Student: What are the target and the starting binder?

Tutor: The target, a RyR domain protein from Mycolicibacterium: MINGGWQSFQRTGTVLAVQRDRPWTWVTHSGLTLRGEAGDWEVRESEDDEPWSVREDIFRSSYEHLEGRRWRRRGVVLARPARDGEVIETLEGAATAHAGDWVVRGDAGECWPVRAPEFAKRYRPVDGAPPGDTGAP

The starting design, an 81-residue minibinder: MRRIDVTVRLRDRSGRRYPARVILYVRDGRLAAVEIEADFPYGDRGYERIRVRLDPDQLGTDDRLVRRILREAVRKAARLS

Here is the predicted structure of the unmutated complex.
């Protein structure tokens, strides 16, 4: 049952990903050198985007293969319209949402704001209940 | 060189805590290096593995998440001394 205006959405965003055979490093926008371990997955939104790494067991449970290096996020999130000026506490600190934004809640309970155009690209409503449910008055 | 292991637990809006393992390497009363290892949920990215070594010139990083982890780790380490 959805409370507080939360509705279920299926993740539909795609990424480019490759499993690395050896340890590797990369430098972030902030100048930090991050390290991936052998067996971890190197993931990015597109060829030109900064990568991140995902531990193998998490990658296998969170993504499904499409073709070549293309993968799709799997899983269901909850989401609701944001209130204008709403402050969302994220692991990186506070983020302010605006009218028209969405507040998304992952299966780990974490919340983050998403602008409407990006939300439309990455999430799709989960269709209604399976057939056979009467729902009769 | 002395090594101090601490676990930092960050909280999100739901109150759930996410651990990060931090190793502080201390020489002559000063941080010589810091290592951080964690897997955090990271918004639209899903979970991300963070594994980083900070040398002294990187302790002033402007990476918000790493700064938060480092600040918490130093505070915890100070209580152990």
């Amino acid at each position: 049952m959805i409370n507080g205006g939360w509705q279920s959405f299926q993740r539909t965003g795609t990424v480019l990903a490759v499993q690395r055979d050896r340890p590797w490093t990369w430098v972030t926008h902030s100048g930090l050198t991050l390290r991936g371990e052998a067996g971890d997955w190197e993931v990015r939104e597109s060829e030109d985007d900064e990568p991140w790494s995902v531990r193998e067991d998490i990658f296998r449970s969170s993504y499904e293969h499409l073709e070549g290096r293309r993968w799709r996020r799997r899983g269901v999130v909850l989401a609701r319209p944001a209130r204008d000026g709403e402050v969302i506490e994220t692991l990186e600190g506070a983020a302010t949402a605006h009218a028209g934004d969405w507040v998304v809640r992952g299966d780990a309970g974490e919340c983050w704001p998403v602008r409407a155009p990006e939300f439309a690209k990455r999430y799709r409503p989960v269709d209604g209940a399976p057939p056979g449910d009467t729902g009769a008055p | 060189m002395r090594r101090i292991d601490v676990t930092v637990r960050l909280r999100d809006r739901s109150g759930r805590r996410y651990p990060a393992r931090v190793i502080l390497y201390v020489r002559d009363g000063r941080l010589a290096a810091v290592e951080i290892e964690a897997d955090f949920p990271y918004g639209d990215r899903g979970y991300e593995r963070i594994r980083v070594r900070l040398d002294p010139d990187q302790l002033g990083t402007d990476d918000r998440l790493v700064r938060r982890i480092l600040r918490e780790a130093v505070r915890k380490a100070a209580r152990l001394s």

Every structure and binding outcome here is computed, and none is measured.

Student: Where does the binder sit?

Tutor: Its fourth strand makes backbone hydrogen bonds with the target's Arg35 and Ser53. Other binder residues gather around the target's Leu91 and Glu92, while a loop reaches toward its Trp112 and Tyr123. Each mutant alters the running best, initially the starting design.

Student: Is proline 41 to aspartate stronger, weaker or unchanged?

Tutor: Predicted much weaker. Pro41, in the third strand, rests against the target's Leu91, and the mutant has no reliable bound arrangement. A charge probably suits that greasy neighbor poorly.

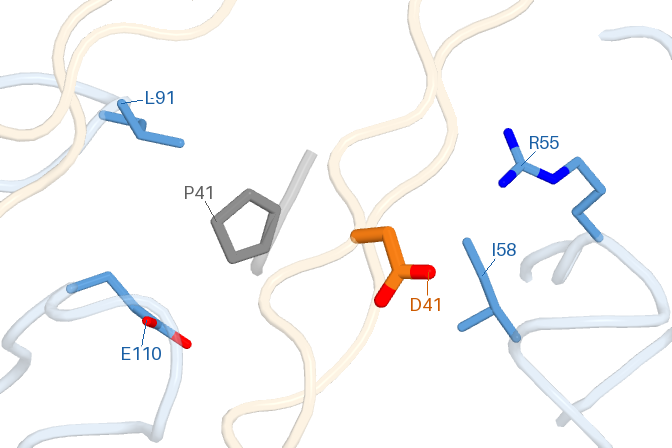
Proline 41 to aspartate, overlaid on the earlier pose near target Leu91, with the old side chain gray, the new orange and target residues blue. Only one of the repeated predictions is pictured each time, with dashes for its possible hydrogen bonds; the discussion ignores those that don't recur across predictions.

Student: How would binding shift with threonine 61 to phenylalanine?

Tutor: It would likely weaken sharply. This loop threonine only grazes the target's Ser30 and Leu32, yet the mutant cannot be placed confidently. Perhaps the ring is too bulky.

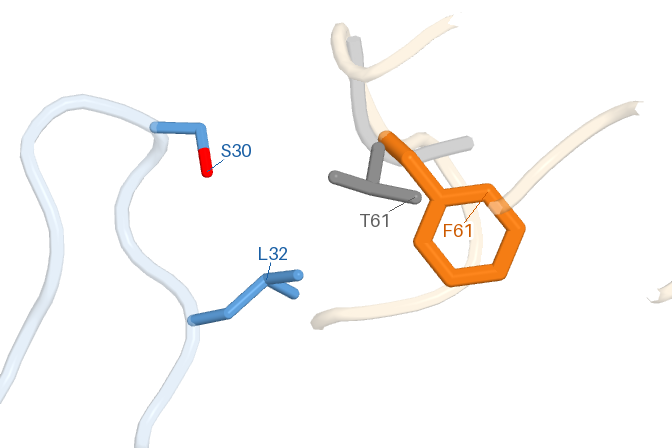
Threonine 61 to phenylalanine, overlaid on the earlier pose near target Ser30 and Leu32.

Student: Will aspartate 63 to glutamate bind worse?

Tutor: Yes, far worse in the prediction. Asp63, in the same loop, lies against the target's Leu32. Glutamate keeps the charge, but the docking becomes uncertain, suggesting that length matters here.

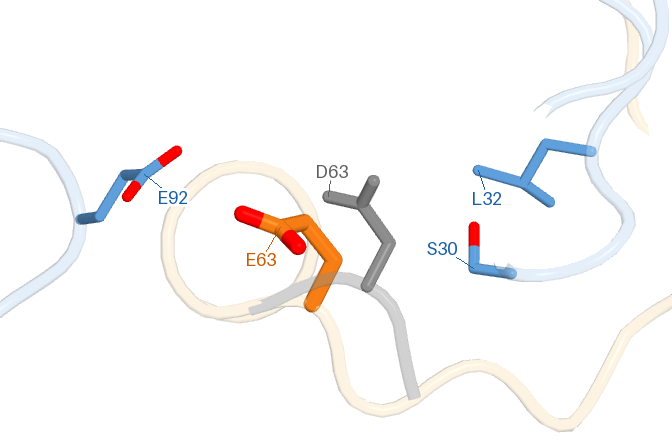
Aspartate 63 to glutamate, overlaid on the earlier pose near target Leu32 and Glu92.

Student: Stronger, weaker or the same for arginine 49 to glutamate?

Tutor: Much weaker, as modelled, with no dependable pose. Arg49, on the fourth strand, forms salt bridges with the target's Glu37 and Asp40. Reversing its charge presumably turns attraction into repulsion.

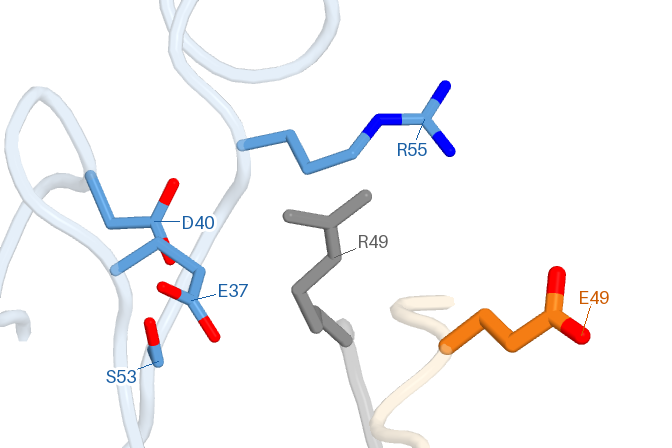
Arginine 49 to glutamate, with target Glu37, Asp40, Ser53 and Arg55.

Student: What happens with phenylalanine 40 to tyrosine, tyrosine 42 to phenylalanine, tyrosine 47 to glutamate and arginine 64 to lysine?

Tutor: Binding would probably weaken. Position 40 still meets the target's Leu91, but Phe42 lacks the hydroxyl to bond with its Glu92. Glu47 only brushes the target's Ile58, and Lys64 loses arginine's hydrogen bond to the target's Glu92 backbone. Any of these losses could contribute.

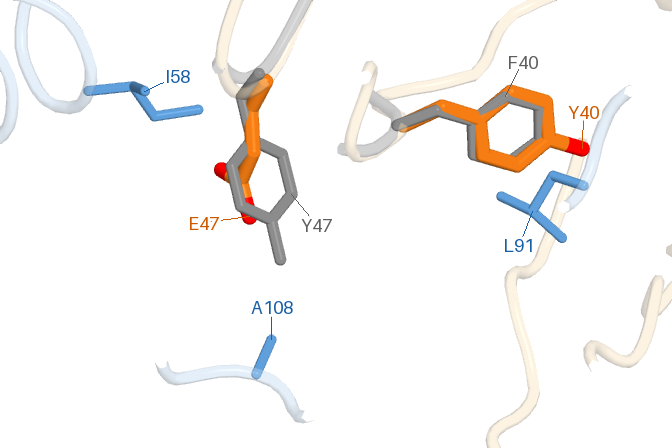
Tyrosine 47 to glutamate and phenylalanine 40 to tyrosine, with target Ile58 and Leu91.

Student: Do aspartate 44 to leucine, tyrosine 47 to leucine and aspartate 62 to threonine bind worse?

Tutor: Yes, predicted far worse, and the placement is unresolved. The loop residue Asp44 hydrogen-bonds to the target's Trp112 and Tyr123 and pairs with its Arg122, which a leucine side chain cannot do. Tyr47 also gives up its ring, while Asp62 had little contact. Their effects cannot be separated.

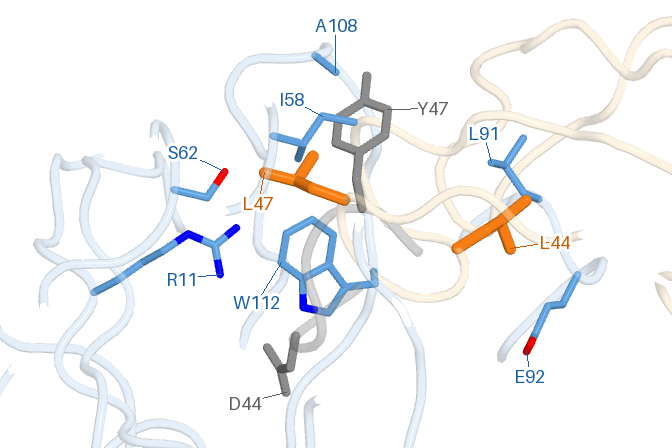
Aspartate 44 and tyrosine 47 to leucine, overlaid on the earlier pose near target Ile58 and Trp112.

Student: How would you classify glutamine 58 to tyrosine?

Tutor: A much weaker binder, computationally, with no convincing docking. This loop glutamine hardly reaches the target's Gly31 and Leu32, so its contacts don't explain the drop.

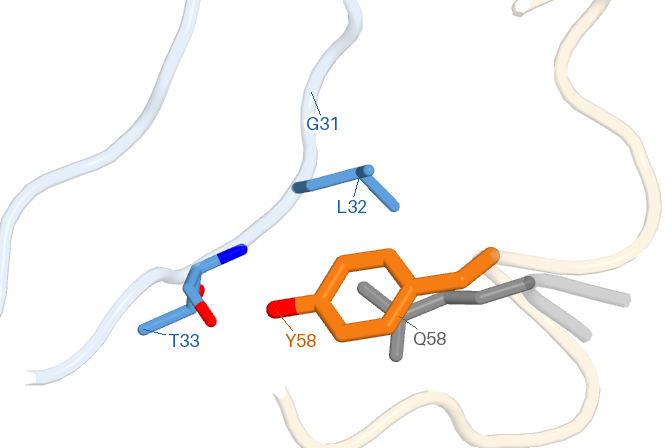
Glutamine 58 to tyrosine, overlaid on the earlier pose near target Gly31, Leu32 and Thr33.

Student: How would arginine 13 to glycine shift binding?

Tutor: It would probably strengthen, making this the running best. Arg13 only skims the target's Glu89, whereas Gly13 bonds to it backbone to backbone. The binder also gains contacts with the target's Thr90 and Leu91. Glycine's flexibility may let this loop settle closer.

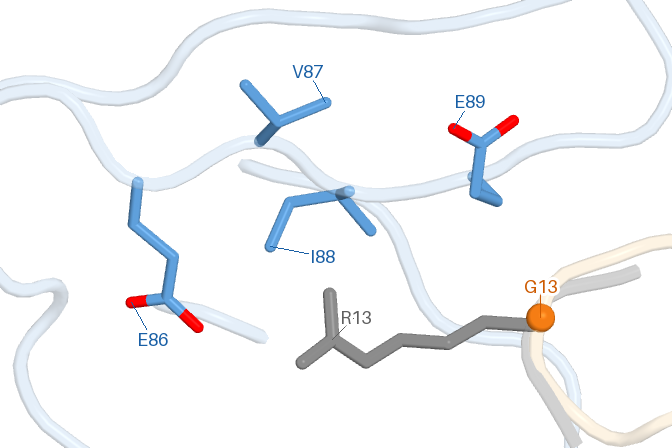
Arginine 13 to glycine, with target Ile88 and Glu89.

Student: Is binding worse with aspartate 12 to alanine, proline 41 to tyrosine, valine 52 to alanine and leucine 65 to isoleucine?

Tutor: No, predicted better, and all four carry forward. Ala12 keeps touching the target's Thr90 and Leu91 but removes an acid beside its Glu110, which now hydrogen-bonds to the binder's Ser14 and Tyr18. Relieved repulsion is plausible, though not isolated. Tyr41 and Ile65 retain contact with the target's Ala108 and Leu91 respectively, while Ala52 loosens from its Leu34.

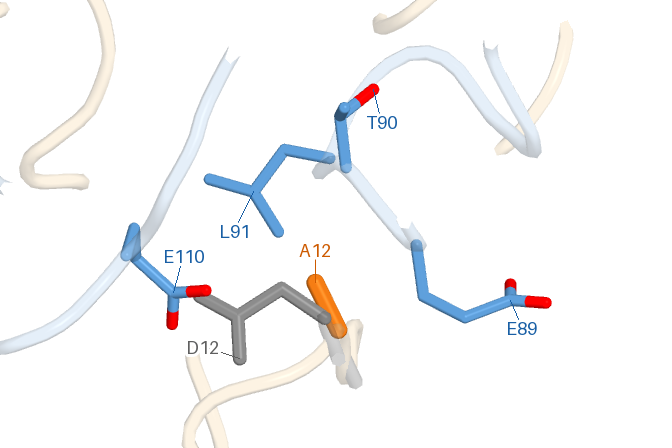
Aspartate 12 to alanine, with target Thr90, Leu91 and Glu110.

Student: Stronger, weaker or unchanged for tyrosine 47 to leucine alone?

Tutor: Predicted much weaker. This fourth-strand tyrosine spans the target's Val54, Arg55 and Ile58, but leucine reaches only Ile58. The binder's Tyr42 also loses hold of the target's Thr90 and Leu91. The broad ring seems to help seat the binder.

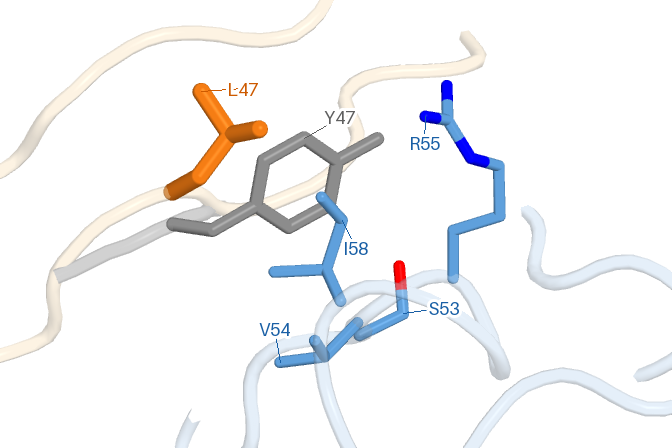
Tyrosine 47 to leucine, with target Val54, Arg55 and Ile58.

Student: Would alanine 12 to glycine move things?

Tutor: Predicted binding hardly shifts, so alanine stays. The methyl's packing against the target's Thr90 and Leu91 fades, perhaps offset by a new hydrogen bond from the binder's Gly13 backbone to the target's Glu110.

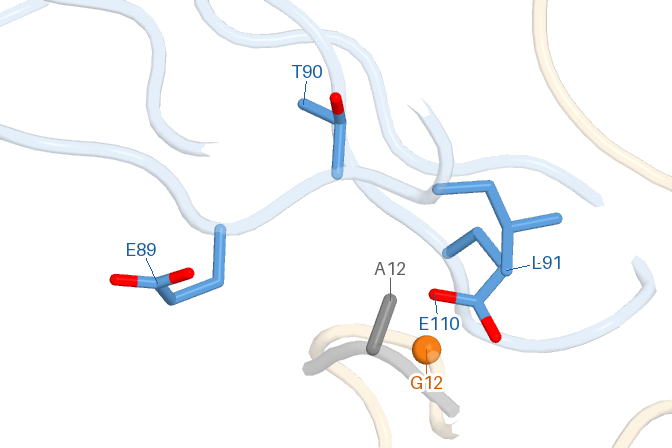
Alanine 12 to glycine, with target Thr90, Leu91 and Glu110.

Student: Do serine 14 to tyrosine, aspartate 44 to leucine and arginine 45 to isoleucine bind worse?

Tutor: Yes, far worse as modelled. Position 14 trades its bond with the target's Glu110 for one with Glu86. Leu44 loses the target's Arg122 and Tyr123, and Ile45 leaves its Trp52 for a patch around Val77 and Val104. The binder appears to have shifted, so these new contacts need not mean a better fit.

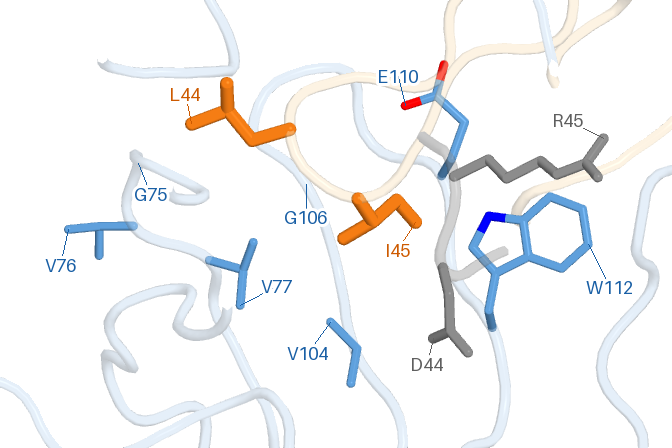
Aspartate 44 to leucine and arginine 45 to isoleucine, with the old binder overlaid on the new pose near target Val77, Val104 and Trp112.

Student: Which way for glutamate 37 to tyrosine, aspartate 39 to glutamate and glutamate 48 to isoleucine?

Tutor: Predicted stronger, giving a new running best. Tyr37 brushes the target's Arg35, where glutamate had no steady partner. Glu39 keeps the salt bridge to the target's Arg55, and Ile48 offers its Trp52 a greasier neighbor. The binder's Asp44 gains a salt bridge to the target's Arg11, although Gly13 loses its backbone bond. No single substitution can take the credit.

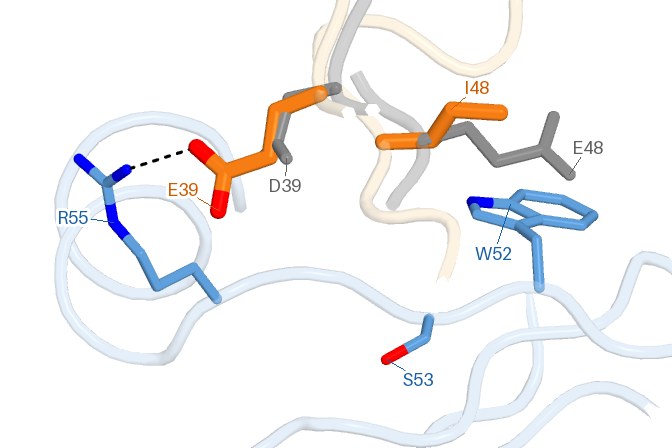
Glutamate 48 to isoleucine and aspartate 39 to glutamate, with target Trp52 and Arg55.

Student: How would binding respond to tyrosine 37 to glutamate, glutamate 39 to aspartate, aspartate 57 to proline and isoleucine 65 to leucine?

Tutor: It would likely weaken. Asp39 now misses the target's Arg55, and Leu65, in the helix, keeps the target's Leu91 but loses Glu92. Neither Glu37 nor Pro57 makes steady contact. The binder's Gly13 regains its backbone bond, evidently not enough to compensate.

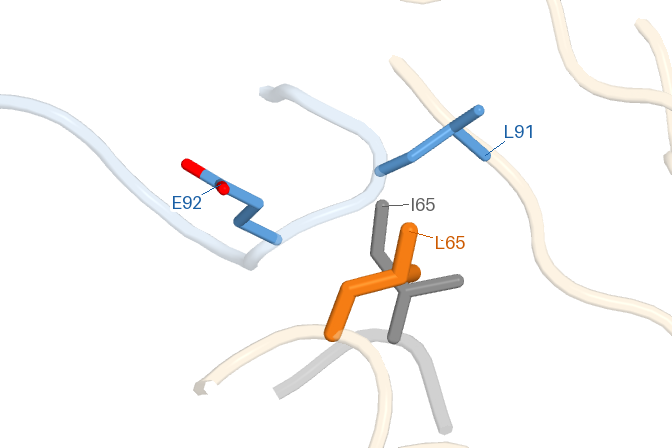
Isoleucine 65 to leucine, with target Leu91 and Glu92.

Student: Is aspartate 44 to glutamate going to bind worse?

Tutor: No, about equally in the prediction, so aspartate stays. The longer acid swaps the target's Arg11 for Arg122 as its salt-bridge partner and still bonds to Tyr123. Either acid seems to fit.

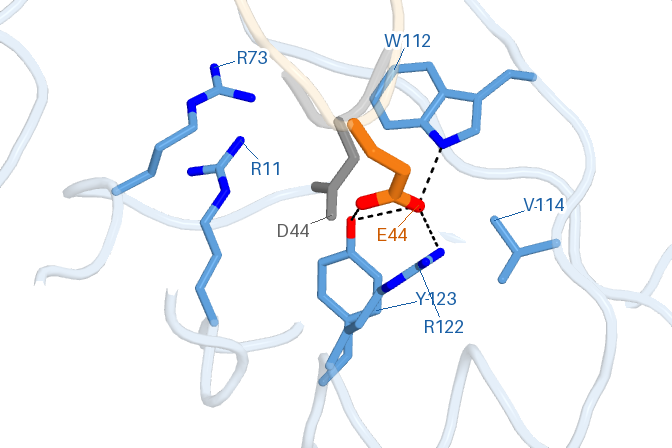
Aspartate 44 to glutamate, with target Arg11, Trp112, Arg122 and Tyr123.

Student: How do you class arginine 45 to tyrosine, tyrosine 47 to phenylalanine, threonine 61 to valine and aspartate 63 to serine?

Tutor: Predicted much weaker. Tyr45, Phe47 and Val61 keep the target's Trp52, Ile58 and Leu32 respectively. However, position 45 loses its backbone bond to the target's Tyr63, Ser63 lets go of the target's Leu32, and Arg49 loses its backbone pairing with the target's Ser53. The strand may be less well seated.

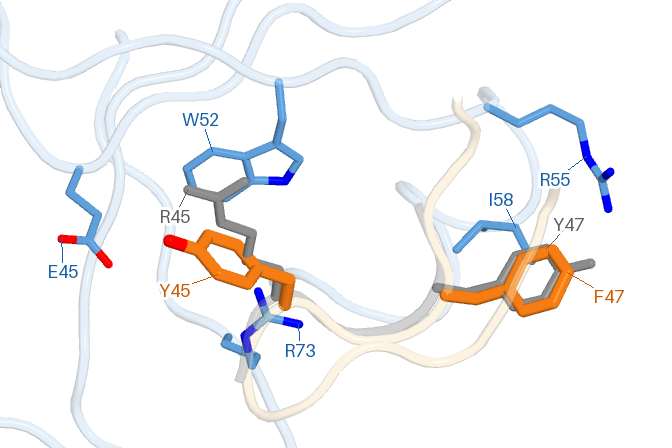
Arginine 45 to tyrosine and tyrosine 47 to phenylalanine, with target Trp52 and Ile58.

Student: What shift comes from alanine 33 to glycine, aspartate 44 to glutamate and arginine 64 to lysine?

Tutor: Probably none in the predicted binding, and the running best stands. Position 33 has no steady target contact either way, Glu44 again switches arginine partners, and Lys64 lies against the target's Glu92 as arginine does.

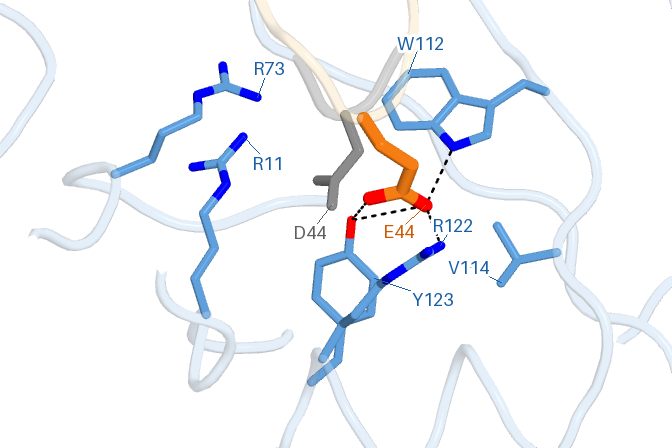
Aspartate 44 to glutamate, with target Arg11, Arg122 and Tyr123.

Student: Is binding worse with leucine 10 to arginine, arginine 11 to tyrosine, tyrosine 37 to phenylalanine and arginine 45 to alanine?

Tutor: Yes, predicted far worse. Arg10 replaces hydrophobic packing on the target's Leu91 with a hydrogen bond to its backbone. Tyr11 and Phe37 lose faint contacts, while Ala45 still touches the target's Trp52. The binder's Arg49 also loses its bridge to the target's Glu37. Either that or the poorer cover over Leu91 could matter.

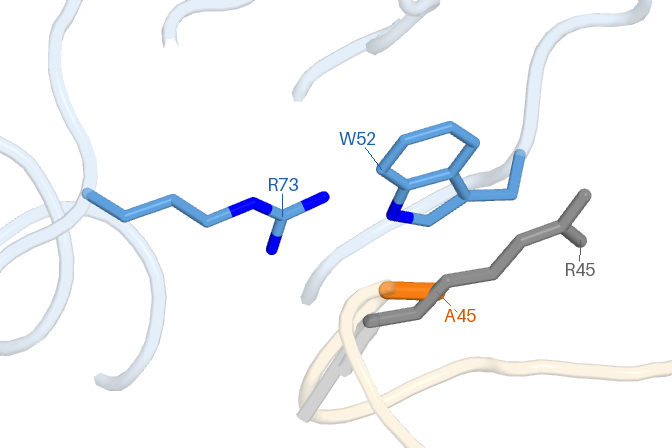
Arginine 45 to alanine, with target Trp52 and Arg73.

Student: Stronger, weaker or unchanged for arginine 16 to lysine, phenylalanine 40 to tryptophan, glutamine 58 to methionine and arginine 68 to lysine?

Tutor: Much weaker, as computed. Lys16 still reaches the target's Ala108, and Trp40 and Lys68 its Leu91. Met58 loses glutamine's hydrogen bond to the target's Gly31, and the binder's Tyr42 loses its bond to the target's Glu92. These changes don't fully explain so large a drop.

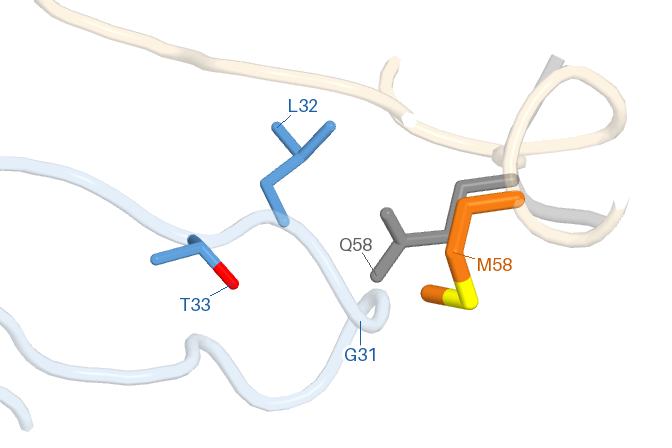
Glutamine 58 to methionine, with target Gly31, Leu32 and Thr33.

Student: Which design is best overall?

Tutor: The one carrying Ala12, Gly13, Tyr37, Glu39, Tyr41, Ile48, Ala52 and Ile65: MRRIDVTVRLRAGSGRRYPARVILYVRDGRLAAVEIYAEFYYGDRGYIRIRARLDPDQLGTDDRIVRRILREAVRKAARLS

It is predicted to bind far better than the start, with a confidently modelled interface.

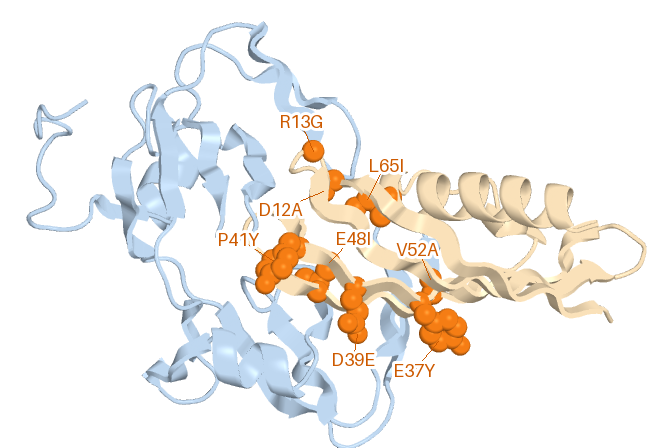
The final complex, with the target pale blue, the binder pale orange and side chains that differ from the start as orange spheres.

Student: So what does this target want?

Tutor: The predictions favor arginine at binder position 49, facing the target's Glu37 and Asp40, tyrosine at 47 against its Ile58, and either acid at 44 near its Tyr123. They favor glycine at 13 and a small residue at 12. With less certainty, they favor hydrophobic residues at 10, 40 and 65 around the target's Leu91, tyrosine at 42 for its Glu92, glutamate at 39 for its Arg55, and isoleucine at 48 against its Trp52.

They argue against an acid at 49, aspartate at 41, leucine at 47 and probably at 44, and larger side chains at 58, 61 and 63, where even lightly touching positions prove sensitive.